Predicted effects of nanobody substitutions against the y4rA recombinase domain

The target is the Tyr recombinase domain of putative integrase/recombinase y4rA from Sinorhizobium fredii, and the binder is a nanobody. Residues are numbered sequentially along each chain as shown, not by an antibody scheme.

Target sequence: SIPRAIGRDDVSRLLSSIDRDTPIGCRDYAMILALARLGLRSSEVVTLELDDIDWVAGRIRVRGKHGRNELPLPADVGEAIADYLWRARPRNASRRVFLRDKAPIRGFVGPSGLGSIVRRSLKRTGIDSPTKGTHQFRHGLASEMLRGGASLGEIGEVLGHRHVQTTAIYAKVDLDALRTLAL

Starting nanobody sequence: QVQLVESGGGSVQAGGSLRLSCAASGRTSSIYAMAWFRQAPGKERENVAVIYANSGRPYYAESVKGRFTISRDNAKNTVYLQMNSLKPEDTAVYYCAASSVLLLPFFPSEGYNYWGQGTQVTVSS

Both the structures and the outcomes below come from a computational model; they are plausible, but none has been confirmed by experiment.

Round 1 combines two substitutions in the starting nanobody, R57->Y in CDR2 and L102->Y in CDR3. The double variant ranks far worse than the parent sequence, which is retained. In the parent, R57 forms salt bridges with the target's D21 and D83 and lies against D83 and R87, although the positive charges of R20 and R87 are also close. L102 sits against the target's W55, G78 and E79. With both tyrosines in place, the model no longer finds a dependable arrangement of the two proteins. A likely contributor is the loss of positive charge beside two acids, but the round does not separate the two changes.

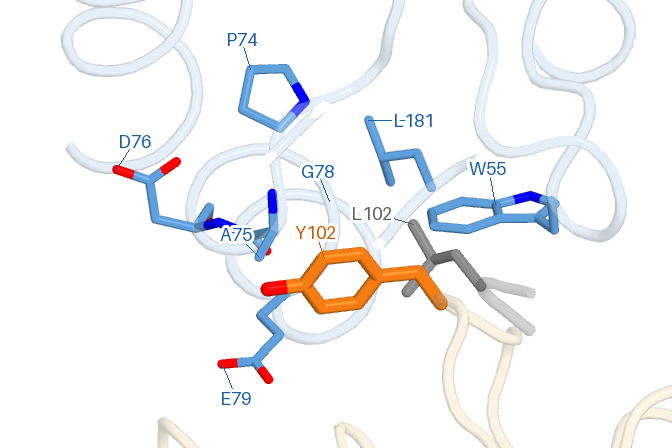
Close-up of L102->Y, with the old side chain in gray, the new one in orange and target residues W55, P74, A75, D76, G78, E79 and L181 in blue. Dashes in these pictures mark polar contacts in a single prediction; only those that persist from model to model count as bonds in the text.

Round 2 makes a single substitution in CDR3, S99->I. Predicted binding is reduced, and the parent sequence stays as it was. S99 has no steady contact with the target in the parent, so no lost interaction accounts for the result. The variant's own placement on the target is uncertain, which leaves the contacts unable to explain the drop.

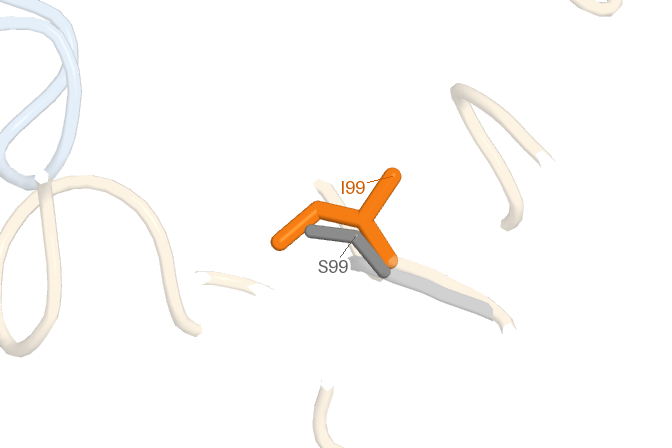
Close-up of S99->I, with the variant laid onto the earlier design's pose and no target residue close enough to be drawn.

Round 3 tests L102->A together with P105->F, both in CDR3. The pair is predicted to weaken binding by a large margin, and the parent sequence is kept. Before the change, L102 covers the target's W55, G78 and E79, while P105 rests on W86. Afterwards neither residue has a contact that can be relied on. Alanine is much smaller than leucine and probably leaves part of that surface uncovered; how much P105->F adds to the loss is unknown.

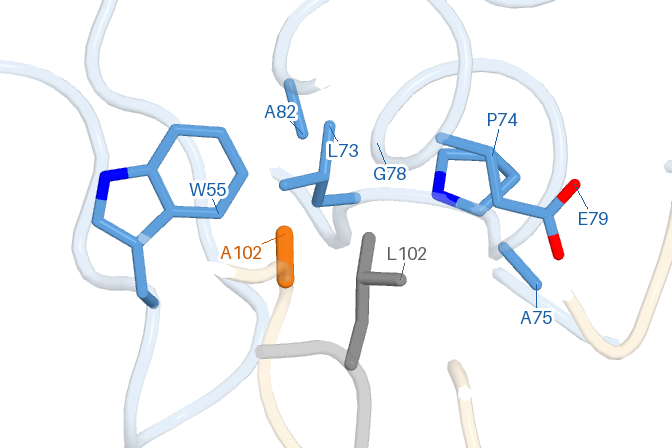
Close-up of L102->A, with target residues W55, L73, P74, A75, G78, E79 and A82.

Round 4 changes one CDR3 residue, L104->F. This variant ranks worse than the parent sequence and is not carried forward. L104 is in contact with the target's W55 and A82, a nonpolar patch that suits a leucine. Phenylalanine is also nonpolar, so a loss of greasy character cannot be the problem. Its larger, flat ring may simply fit less well in the same space, though the model gives no trustworthy pose in which to check this.

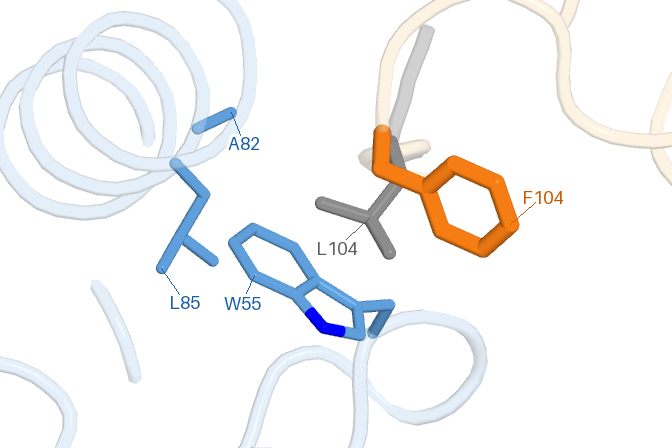
Close-up of L104->F, with target residues W55, A82 and L85.

Round 5 pairs P58->V in CDR2 with L103->F in CDR3. The double variant is predicted to bind much more weakly, so the parent sequence remains in use. P58 contributes a hydrogen bond from its backbone to the target's R87, whereas L103 has no steady target contact. The model cannot place the variant with confidence, and it is unclear whether that hydrogen bond survives. The contacts do not show which substitution does the damage.

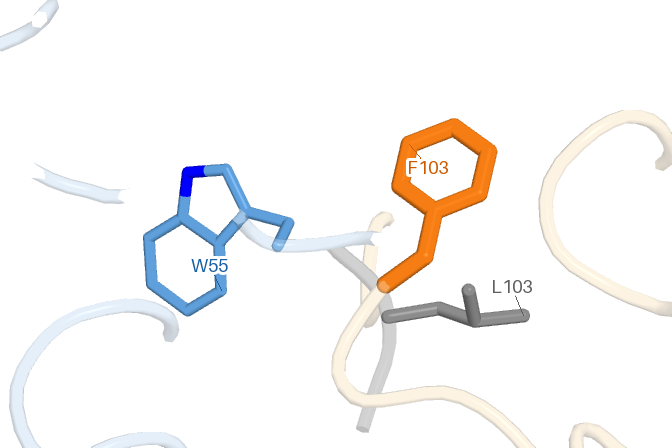
Close-up of L103->F, with target residue W55.

Round 6 tries L103->F again, this time with F106->Y, also in CDR3. Predicted affinity is far lower, and the parent sequence is unchanged. F106 lies on the target's W86, an aromatic neighbor, while L103 still has no settled partner. Tyrosine keeps the ring of phenylalanine but adds a polar hydroxyl, which may be less welcome against W86. That remains a guess, because the two changes arrive together and the resulting pose is unreliable.

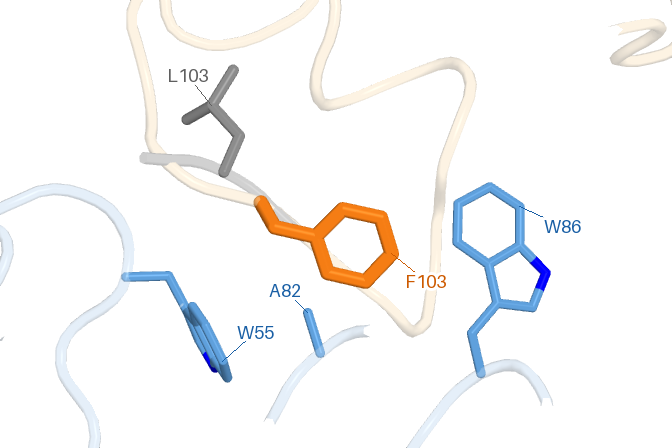
Close-up of L103->F, with target residues W55, A82 and W86.

Round 7 brings together S29->N in CDR1 and R57->F in CDR2. The variant ranks far worse than the parent sequence and is set aside. S29 makes no steady contact with the target. R57, by contrast, has its salt bridges to the target's D21 and D83 and its contacts with D83 and R87. Phenylalanine carries no charge and cannot replace those salt bridges, which probably matters here, even though S29->N is not tested separately.

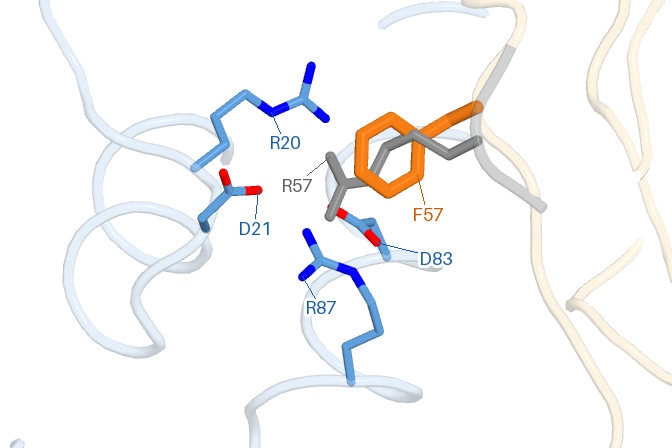
Close-up of R57->F, with target residues R20, D21, D83 and R87.

Round 8 makes one substitution in CDR2, P58->D. Predicted binding is improved, and the variant becomes the new parent sequence, so D58 is carried forward. The listed contact is the same before and after: the backbone of residue 58 hydrogen-bonds to the target's R87. What changes is the side chain, from uncharged proline to negatively charged aspartate. A plausible reason for the gain is general attraction between that charge and the positive charge of R87, although the model reports no salt bridge between them.

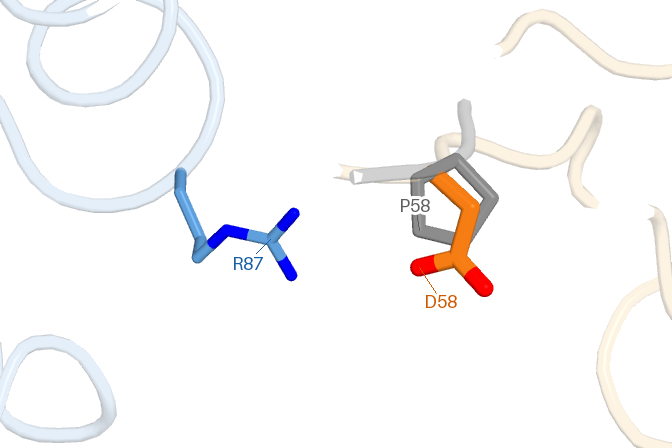
Close-up of P58->D, with target residue R87.

Round 9 combines Y32->N in CDR1 with N54->A in CDR2. The double variant is predicted to bind more weakly than the parent sequence, which stays in place. Y32 rests on the target's A75, but N32 makes only marginal contact with A75 and E79. At position 54 the backbone hydrogen bond to the target's E79 persists, while the side-chain contact with E79 disappears. Both new side chains are smaller than the ones they replace, so the weaker result may reflect lost coverage, with the share of each change unresolved.

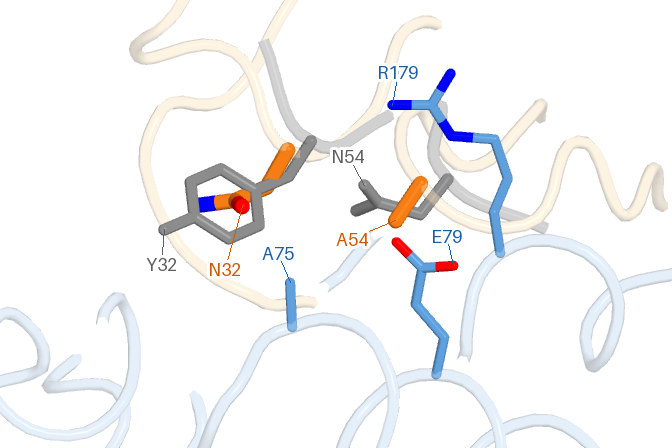
Close-up of N54->A and Y32->N, with target residues A75, E79 and R179.

Round 10 alters the same two positions with different residues, Y32->K and N54->V. This pair ranks better than the parent sequence, and both substitutions are carried forward. K32 gives up the contact with the target's A75 and only grazes E79. V54 keeps the backbone hydrogen bond to E79 and lies against both D76 and E79. The side-chain contact at position 54 is the clearest difference from the alanine of the previous round, and it may help explain the gain; the lysine's positive charge near acidic E79 could also contribute.

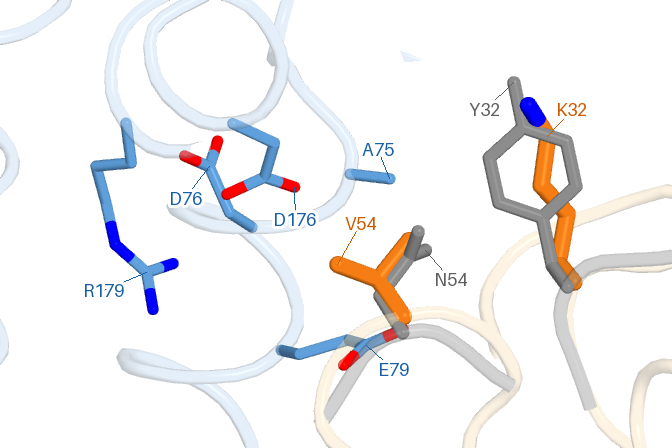
Close-up of N54->V and Y32->K, with target residues A75, D76, E79, D176 and R179.

Round 11 joins Y52->F in CDR2 to F107->P in CDR3. The variant is predicted to strengthen binding and replaces the parent sequence, now with F52 and P107. F52 touches the same target residues as Y52 did, E79 and A82, so the tyrosine hydroxyl appears dispensable there. Position 107 has no steady target contact before or after. The one listed gain lies elsewhere, in a backbone hydrogen bond from the binder's A53 to the target's E79. Which substitution brings it about cannot be told from the pair.

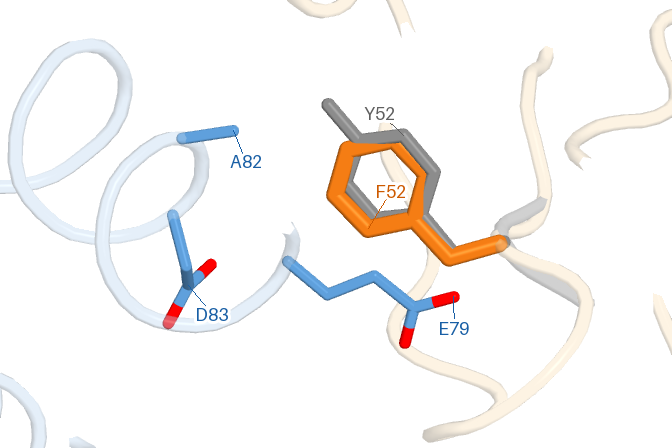
Close-up of Y52->F, with target residues E79, A82 and D83.

Round 12 returns position 52 to tyrosine with F52->Y and adds R57->Y, both in CDR2. Predicted affinity is far lower, and the parent sequence is kept. F52 covers the target's E79 and A82. R57 forms salt bridges with D21 and D83 and also lies against R20 and D83. Tyrosine at position 57 again removes the charge that pairs with the two acids, the likelier source of so large a loss, but the pairing leaves some doubt about the role of position 52.

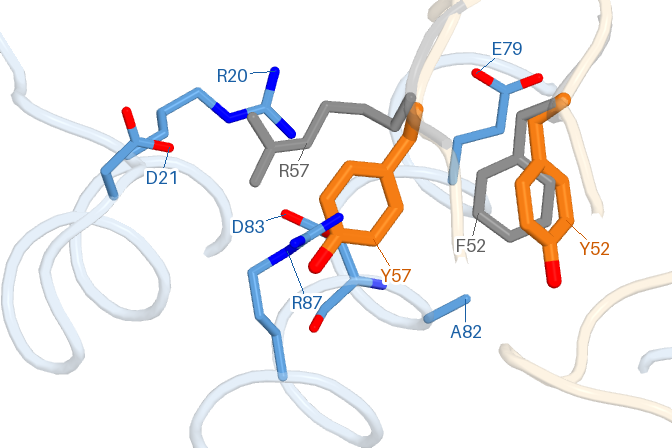
Close-up of R57->Y and F52->Y, with the variant laid onto the earlier design's pose and target residues R20, D21, E79, A82, D83 and R87.

Round 13 tests D58->L in CDR2 alongside P105->S in CDR3. The pair ranks far worse than the parent sequence, so D58 and P105 both remain. D58 has its backbone hydrogen bond to the target's R87, and P105 rests on W86. Leucine removes the negative charge near R87, and serine offers a smaller, more polar surface to W86. Either change could plausibly hurt, and the model yields no firm pose that would tell them apart.

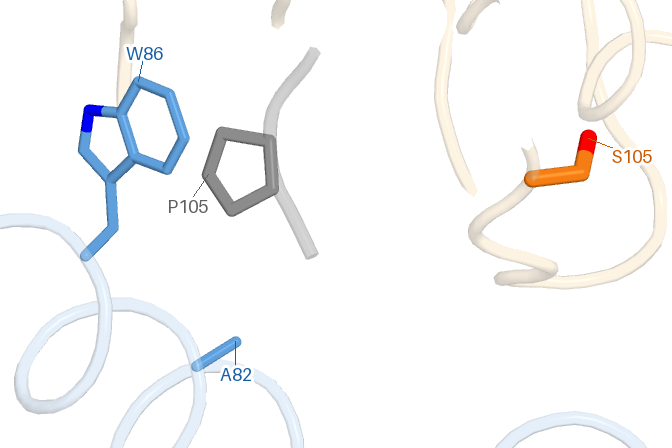
Close-up of P105->S, with the variant laid onto the earlier design's pose and target residues A82 and W86.

Round 14 introduces V54->R in CDR2 and F106->L in CDR3. The double variant is predicted to weaken binding severely, and the parent sequence is retained. V54 touches the target's D76, E79 and R179 and keeps its backbone hydrogen bond to E79, while F106 lies on W86. An arginine might be expected to suit the two acids, but it would also bring its charge close to that of R179. Leucine, for its part, lacks the aromatic ring that faces W86. The round does not show which change matters more.

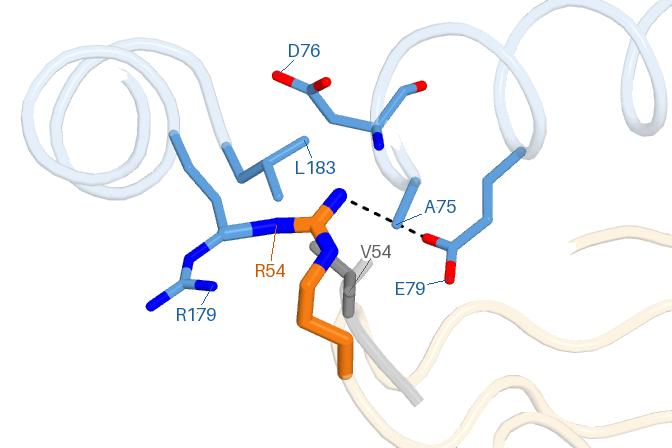
Close-up of V54->R, with target residues A75, D76, E79, R179 and L183.

Round 15 repeats S99->I as a single substitution, now in the improved parent sequence. The variant ranks far worse, and S99 is kept. As before, position 99 has no steady contact with the target, and the variant cannot be placed reliably. The contacts offer no explanation for the size of the loss.

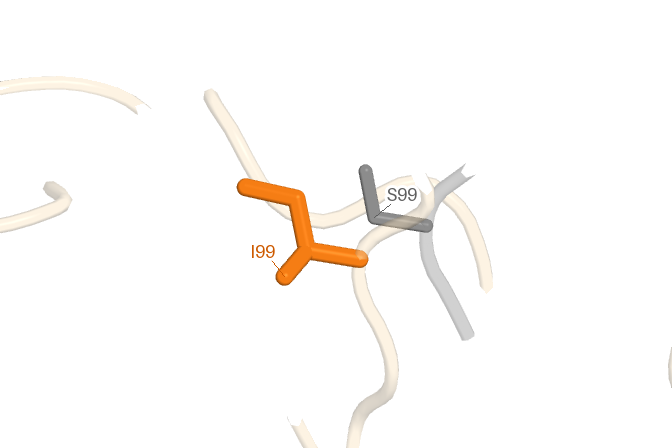
Close-up of S99->I, with no target residue close enough to be drawn.

Round 16 places S99->I together with A33->S in CDR1. Predicted binding is improved, and both substitutions enter the parent sequence. Neither position has a steady target contact before or after, so the gain does not come from a new interaction listed at either site. Since S99->I alone ranks far worse in this same parent, the benefit depends on having A33->S present. Whether A33->S would help by itself is not tested.

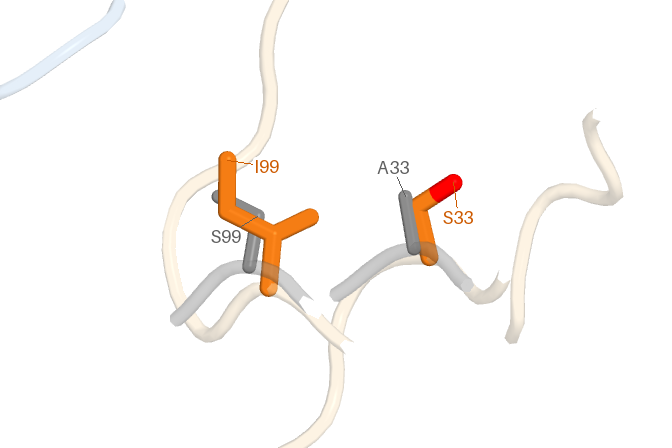
Close-up of A33->S and S99->I, with no target residue close enough to be drawn.

The best design is the one from round 16. It differs from the starting nanobody by Y32->K, A33->S, Y52->F, N54->V, P58->D, S99->I and F107->P, and it ranks far better than that starting point, with a confidently modelled interface.

Final nanobody sequence: QVQLVESGGGSVQAGGSLRLSCAASGRTSSIKSMAWFRQAPGKERENVAVIFAVSGRDYYAESVKGRFTISRDNAKNTVYLQMNSLKPEDTAVYYCAAISVLLLPFPPSEGYNYWGQGTQVTVSS

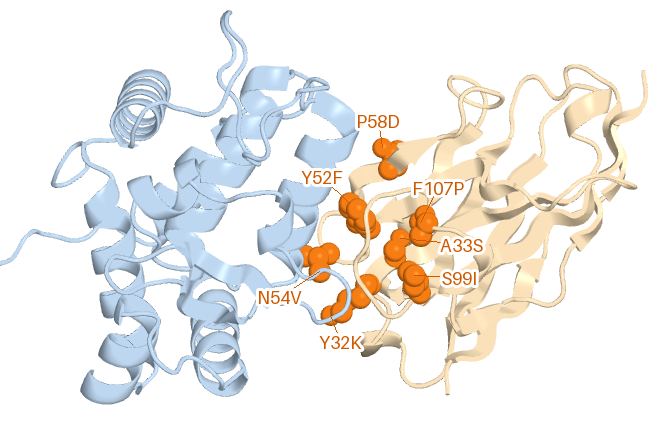
The whole final complex, with the target in pale blue, the binder in pale orange and the side chains that differ from the start shown as orange spheres.

For this target, the predictions favor a binder that meets a mixed surface with charge in CDR2 and nonpolar side chains in CDR3. Position 57 calls for a positive charge: R57 pairs with the target's D21 and D83, and every uncharged aromatic tried there accompanies a large predicted loss, though always beside another change. At position 58, aspartate near the target's R87 is the best supported choice, since P58->D improves the ranking alone; valine and leucine appear only in losing pairs. Position 54 seems to suit a compact nonpolar side chain such as valine against D76 and E79, while alanine and arginine fare worse in their pairs. At position 52, an aromatic ring over E79 and A82 fits the results, and phenylalanine is the version carried in the best design.

In CDR3, the predictions favor keeping L102 and L104 against W55 and its neighbors, and P105 and F106 against W86. L104->F is unfavorable by itself; the evidence for the other three comes only from pairs. L103->F is best avoided, as both pairs containing it do poorly. Finally, positions without target contacts still deserve care: S99->I is predicted to hurt alone and to help only with A33->S, so such residues are better judged in combination than dismissed as neutral.